Interviewer: The target is Ribonuclease P protein component 4 from Candidatus Woesearchaeota.

Target sequence: MNYHGVMRRKQKAVFRIIAKSRVNRLFSLAGEVASADLRLADLYVGRALKVAQKFNIQLTSPQKRLYCKHCHSFMLPSVSARIRLQHGKVVYFCKRCRHMMRIPYIKPRTEN

Starting nanobody, numbered sequentially: EVQLVESGGGLVQAGGSLRLSCVASGITLSNYIPAWYRQPPGNERDWVATISGSSTRYADSVKGRFTVSRDNAKNTLYLQMNSLEPEDTATYYCWDQAEDIWGQGTLVTVSS

Designer: All structures and binding effects here are computed predictions, not experimental findings.

Interviewer: The first round makes G53P/A98L, in the binder's CDR2 and CDR3. Is that worse at binding than the start?

Designer: Yes, it is predicted to be worse. Neither design docks convincingly, so contacts can't explain why. We keep the start.

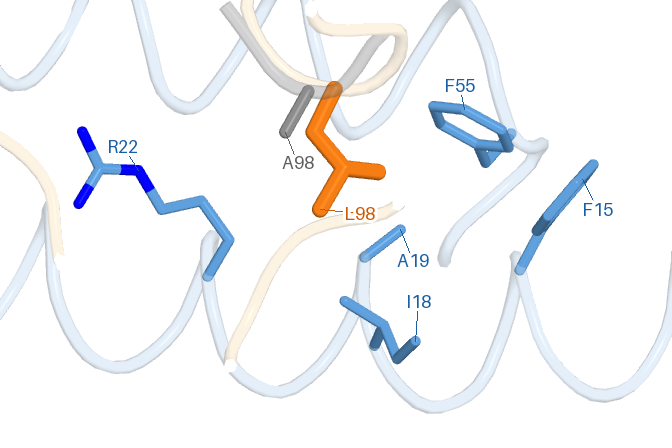
A98L near target Phe15, Ile18 and Arg22, with the old binder overlaid on the new pose (old side chain gray, new orange, target residues blue). Here and below, any dashes link polar atoms that lie close in one sampled model; only those that persist from model to model count as bonds in the text.

Interviewer: Is the interaction likely to be reinforced by D100M, in CDR3?

Designer: Yes, likely reinforced. A credible pose emerges, with Met100 against the target's Arg65, Tyr92 and Ile103. This partly hydrophobic patch may prefer an uncharged residue to aspartate. Met100 carries forward.

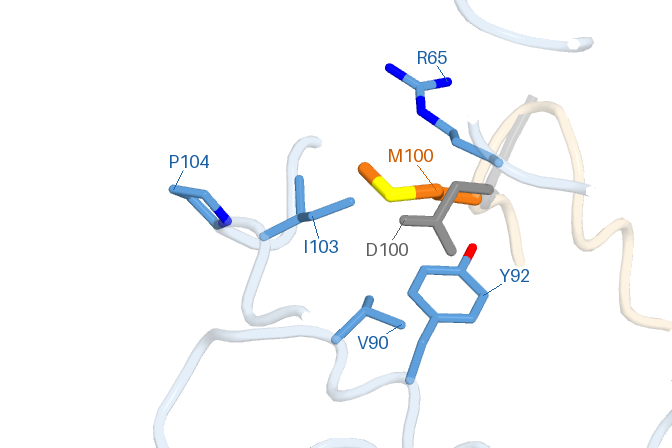
D100M with target Arg65, Tyr92 and Ile103.

Interviewer: Suppose I'm ordering I101S, next door. Does it bind better or worse than the best design so far?

Designer: Better, by prediction, so it stays. Neither isoleucine nor serine holds a contact here, but the binder's Ala98 now meets target Leu66, suggesting an indirect effect on the loop.

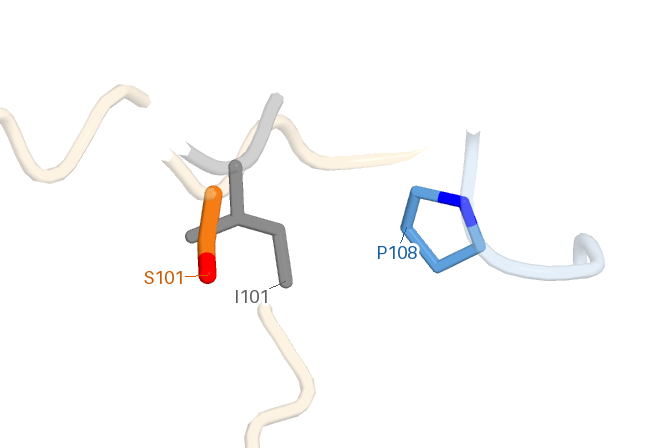
I101S with target Pro108.

Interviewer: Rate W95E, also in CDR3.

Designer: Very harmful, most likely. Trp95 lies against the target's Ile83, Val90 and Tyr92, and with glutamate no reliable pose remains. A small, charged side chain probably can't cover that hydrophobic strand surface.

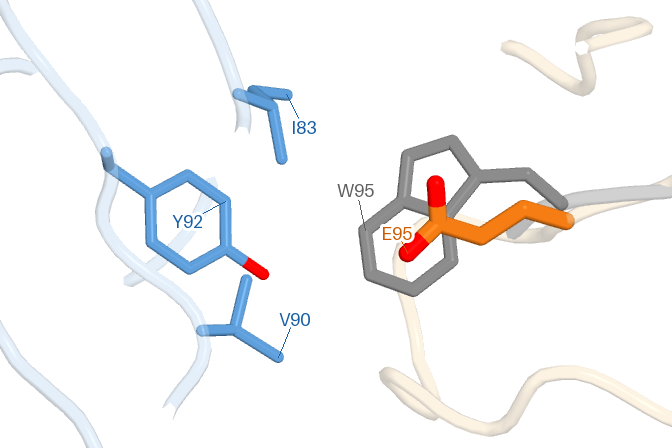
W95E overlaid on the earlier pose, with target Ile83, Val90 and Tyr92.

Interviewer: If M100N were made, would binding suffer?

Designer: No, predicted binding improves, and we keep it. Methionine touches the target's Arg65, Val90, Tyr92, Ile103 and Tyr105. Asparagine retains only Arg65 but hydrogen-bonds to the backbone of target Pro104, which may repay the lost packing. Other contacts rearrange too, with binder Arg45 and Trp102 reaching target Leu85.

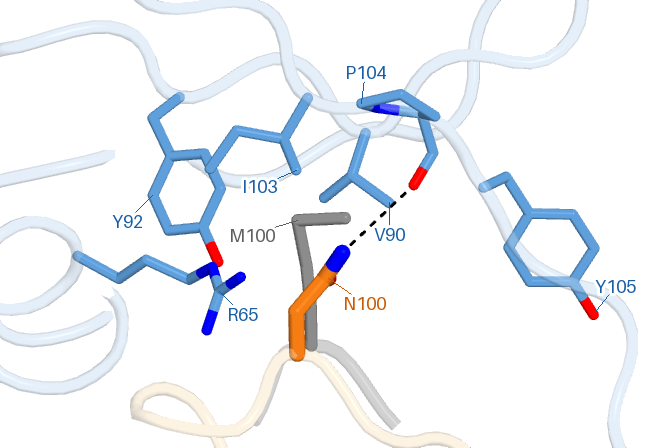
M100N with target Arg65, Tyr92 and Pro104.

Interviewer: Is I33W, in CDR1, predicted to strengthen or weaken binding?

Designer: To weaken it greatly. Ile33 nestles against the target's Gly31, Phe74 and Leu76, whereas the tryptophan variant finds no dependable pose. The ring is probably too large.

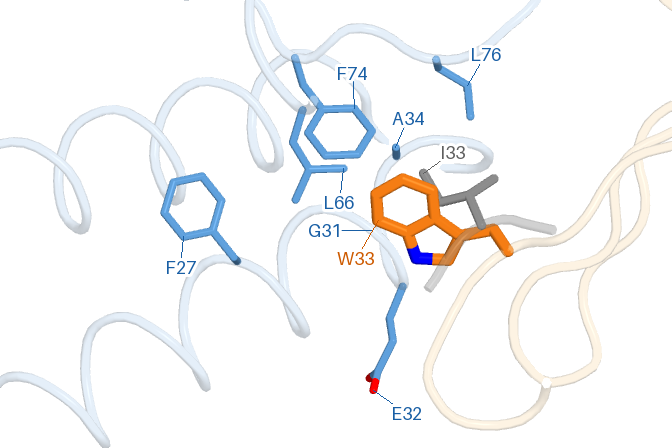
I33W with target Gly31, Phe74 and Leu76.

Interviewer: Is A98V, in CDR3, worse than the best design so far?

Designer: Yes, far worse in the model, with no convincing pose. Ala98 touches the target's Pro62 and Leu66 while its backbone hydrogen-bonds to Arg65. Such a close approach may leave no room for branching.

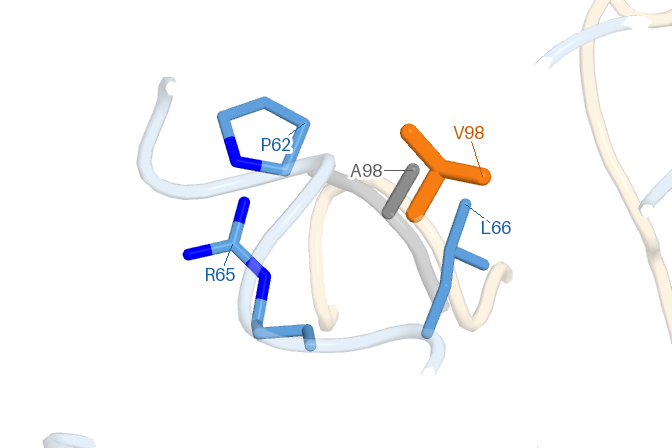
A98V with target Pro62, Arg65 and Leu66.

Interviewer: Would A98W be likely to reinforce the interaction?

Designer: No, it is likely to undermine it badly. Alanine's snug fit again gives way to uncertain docking, consistent with a tight space against the target's helix.

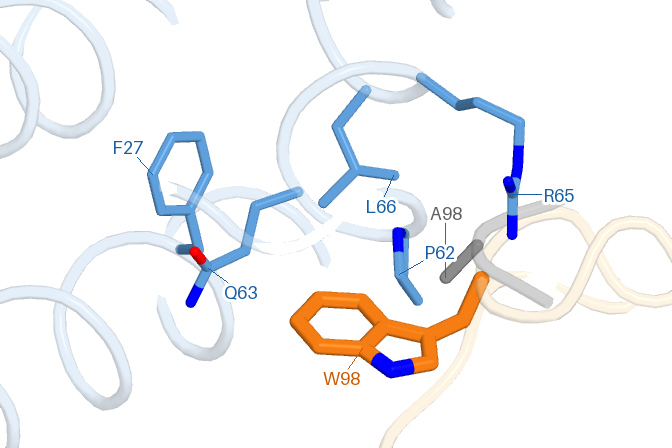
A98W with target Pro62, Arg65 and Leu66.

Interviewer: If I order Q97Y, in CDR3, should I expect better or worse binding?

Designer: Much worse. Gln97 hydrogen-bonds to the backbones of target Arg65 and Met75 and touches Leu66 and Tyr92. Tyrosine loses the Arg65 bond but adds contacts with Pro77 and Ile83 and a backbone bond to Tyr92. Meanwhile, binder Glu44 loses its salt bridge to target Arg84, and CDR2 loses hydrogen bonds to target Glu32 and Ser35. The ring may fit only by displacing the rest.

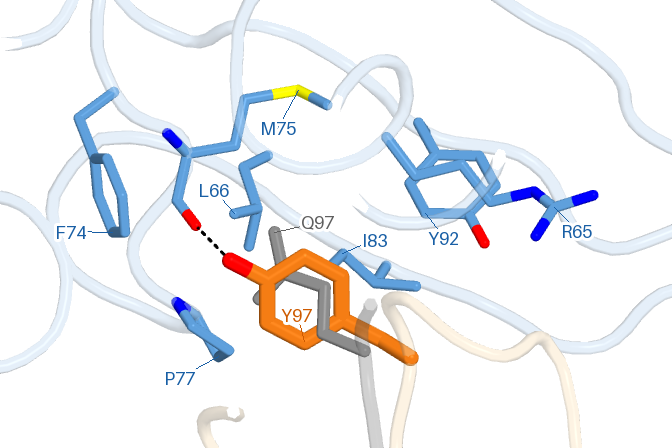
Q97Y with target Arg65, Met75, Pro77 and Tyr92.

Interviewer: How would you rate G53K/W95D?

Designer: Most likely very harmful, as no trustworthy pose survives. Previously, Gly53 makes a backbone-to-backbone hydrogen bond with target Glu32, and Trp95 covers target Ile83 and Tyr92. The loss echoes W95E, but I can't apportion it between the two substitutions.

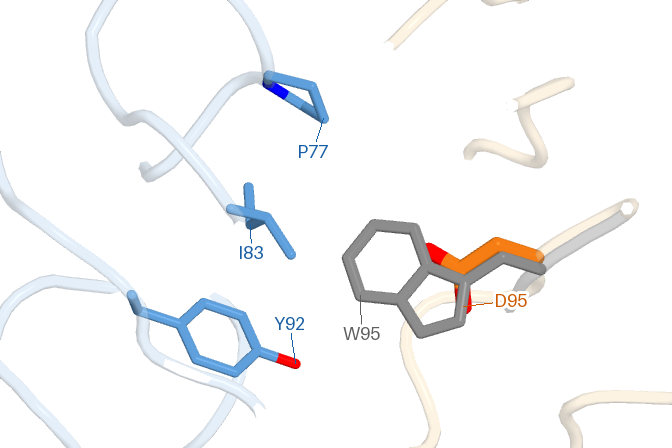
W95D overlaid on the earlier pose, with target Pro77, Ile83 and Tyr92.

Interviewer: Would binding suffer with I33V/P34V, both in CDR1?

Designer: No, it is expected to improve, and both carry forward. Val33 keeps target Phe74 but lacks isoleucine's contacts with Gly31 and Leu76. Position 34 has no lasting contact either way. Binder Asn100 gains packing with target Val90 and a hydrogen bond to Tyr92, so the binder may seat differently. This round can't credit either substitution alone.

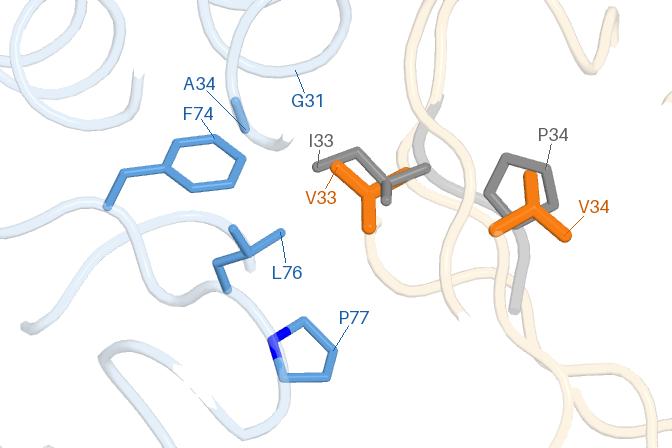
I33V/P34V with target Gly31, Phe74 and Leu76.

Interviewer: Does I51L, in CDR2, strengthen or weaken predicted binding?

Designer: Neither; it stays about the same. Ile51 only grazes target Ser35, and leucine has no consistent partner. Binder Asn100 loses its new contacts without evident cost. We keep isoleucine.

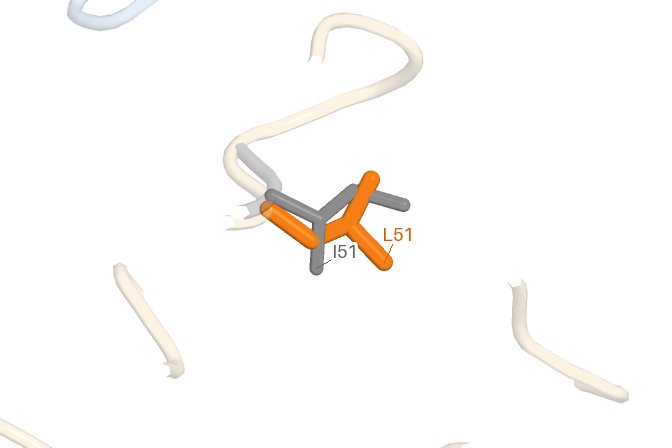
I51L, with no target residue close enough to draw.

Interviewer: Is Q97L worse than the best design so far?

Designer: No, it is predicted to be better, and we adopt it. Glutamine's bonds to the target's Arg65 and Met75 backbones go, but leucine sits among Leu66, Phe74, Met75 and Tyr92, with a backbone hydrogen bond to Tyr92. Binder Tyr37 also reaches target Ile83. This hydrophobic pocket seems to suit a nonpolar side chain smaller than tyrosine.

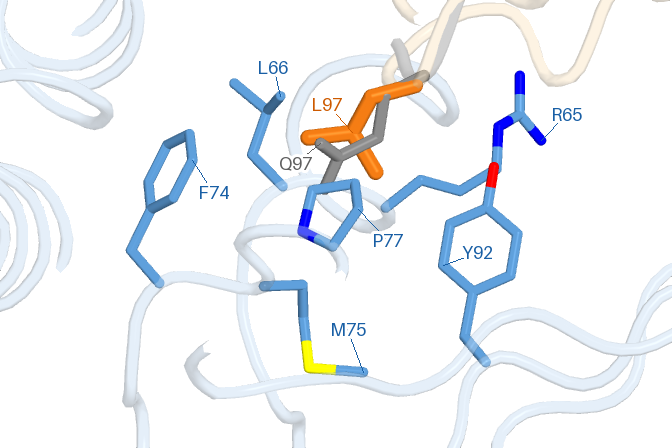
Q97L with target Leu66, Phe74, Met75 and Tyr92.

Interviewer: Is V33I likely to reinforce the interaction?

Designer: No, likely to undermine it. Val33 now touches target Gly31 and Phe74, while isoleucine touches only Phe74. Binder Ser52 loses its hydrogen bonds to target Ser35, and binder Leu97 trades target Phe74 for Pro77. With Val34 unchanged, this supports valine itself at 33, where one extra carbon may nudge neighbouring loops aside.

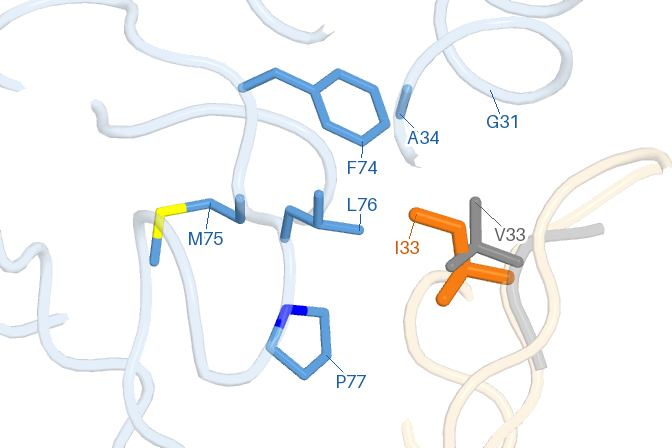
V33I with target Gly31 and Phe74.

Interviewer: And if I order G53R, will binding be better or worse?

Designer: Far worse, the model says. Gly53 just brushes target Glu32, whereas arginine lands near target Arg25, where like charges may repel. The pose shifts, separating binder Val33 from target Phe74 and binder Tyr37 from target Ile83.

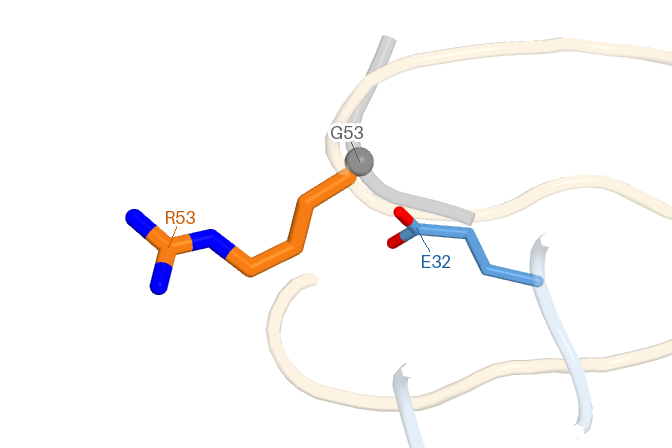
G53R near target Glu32, with the old binder overlaid on the new pose.

Interviewer: Rate R57W, in CDR2.

Designer: Very harmful, most likely, leaving no reliable pose. Arg57 hydrogen-bonds to the target's Ser35 backbone and lies along Leu76 and Val79. A rigid ring probably can't reproduce that flexible reach with a polar tip.

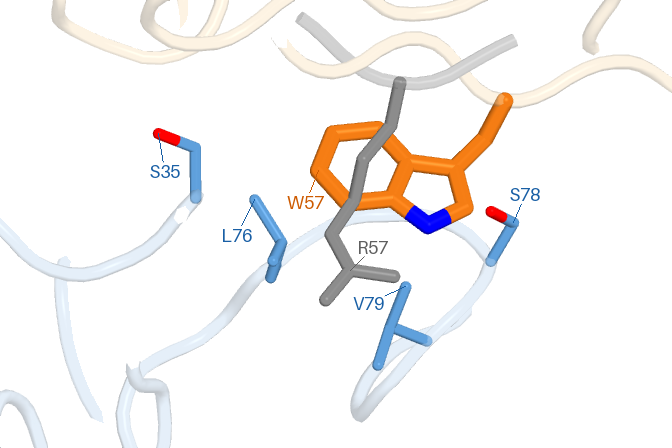
R57W with target Ser35, Leu76 and Val79.

Interviewer: Would binding suffer from T50W, in the same loop?

Designer: Yes, predicted binding suffers heavily. Thr50 only skims the target's Ser35, Leu76 and Pro77, yet tryptophan leaves the docking unresolved. Light contact apparently doesn't mean room for a large ring.

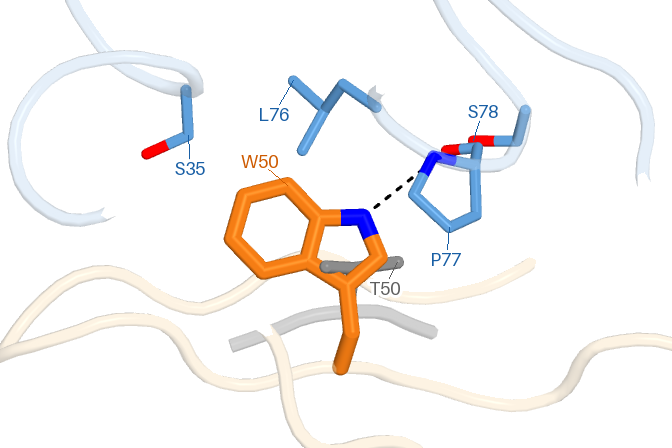
T50W with target Ser35, Leu76 and Pro77.

Interviewer: Is N100F predicted to strengthen or weaken binding?

Designer: To weaken it sharply. Asn100 touches the target's Val90, Tyr92 and Ile103 and hydrogen-bonds to Tyr92. Phenylalanine meets Arg65, Tyr92 and Ile103 without that bond, and binder Tyr37, Arg45 and Trp95 each lose a contact. Since methionine is tolerated here, rigid bulk may be part of the cost.

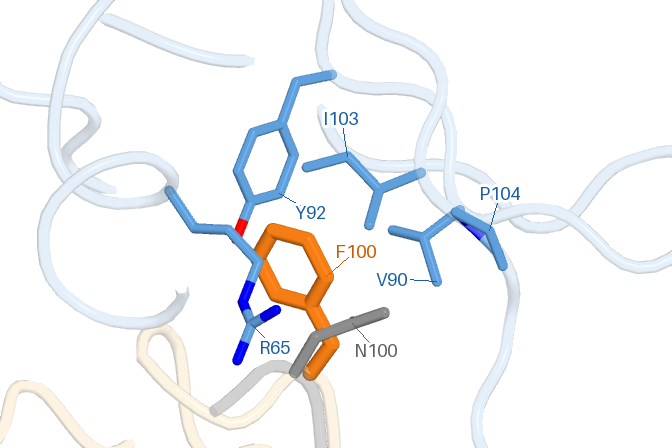
N100F with target Arg65, Tyr92 and Ile103.

Interviewer: Is G53V worse than the best design so far?

Designer: Yes, far worse by prediction, with no credible pose. Glycine's faint contact with target Glu32 hardly explains that. Valine is uncharged, so limited space or a need for glycine's backbone flexibility could underlie both this and G53R.

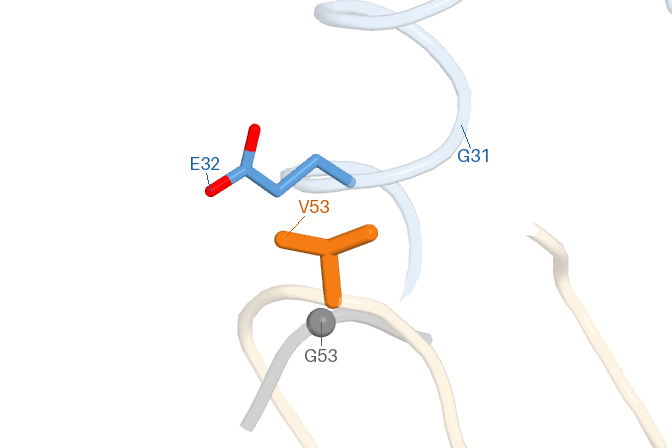
G53V overlaid on the earlier pose, with target Gly31 and Glu32.

Interviewer: Which design comes out best overall?

Designer: The one carrying I33V/P34V/Q97L/D100N/I101S. It is predicted to bind far better than the start, with a confidently modelled interface.

Its sequence: EVQLVESGGGLVQAGGSLRLSCVASGITLSNYVVAWYRQPPGNERDWVATISGSSTRYADSVKGRFTVSRDNAKNTLYLQMNSLEPEDTATYYCWDLAENSWGQGTLVTVSS

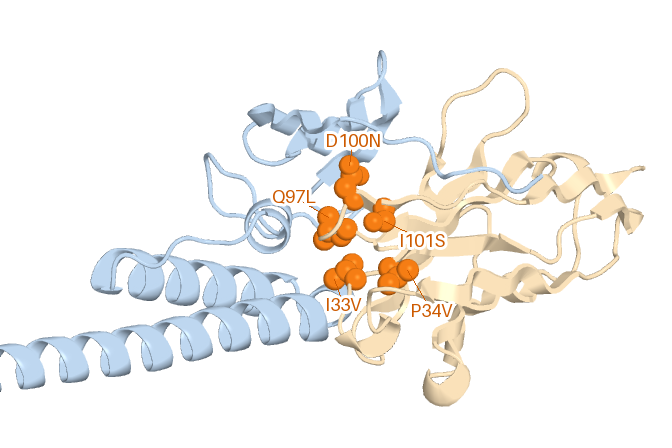
The final complex, with target pale blue, binder pale orange and side chains that differ from the start as orange spheres.

Interviewer: What does this target want from a binder?

Designer: The predictions favor hydrophobic residues of well-matched size in CDR3: Trp95 over the target's Pro77, Ile83 and Tyr92, Leu97 in the pocket formed by Leu66, Phe74, Met75 and Tyr92, and little Ala98 against Pro62 and Leu66. Binder position 100 does best with a compact, neutral hydrogen-bonding residue, asparagine, followed by serine at 101.

In the other loops, they favor Val33 against target Gly31 and Phe74, glycine at 53, and Ser52 and Arg57 bonding to target Ser35. The binder's framework contributes too: Glu44 pairs with target Arg84, while Tyr37, Arg45, Trp47 and Trp102 pack against the target's strands and loops.

They disfavor acidic residues at binder position 95, larger side chains at 53 and 98, and aromatic rings at 33, 50, 57, 97 and 100. Added bulk repeatedly costs contacts elsewhere, or the modelled pose altogether.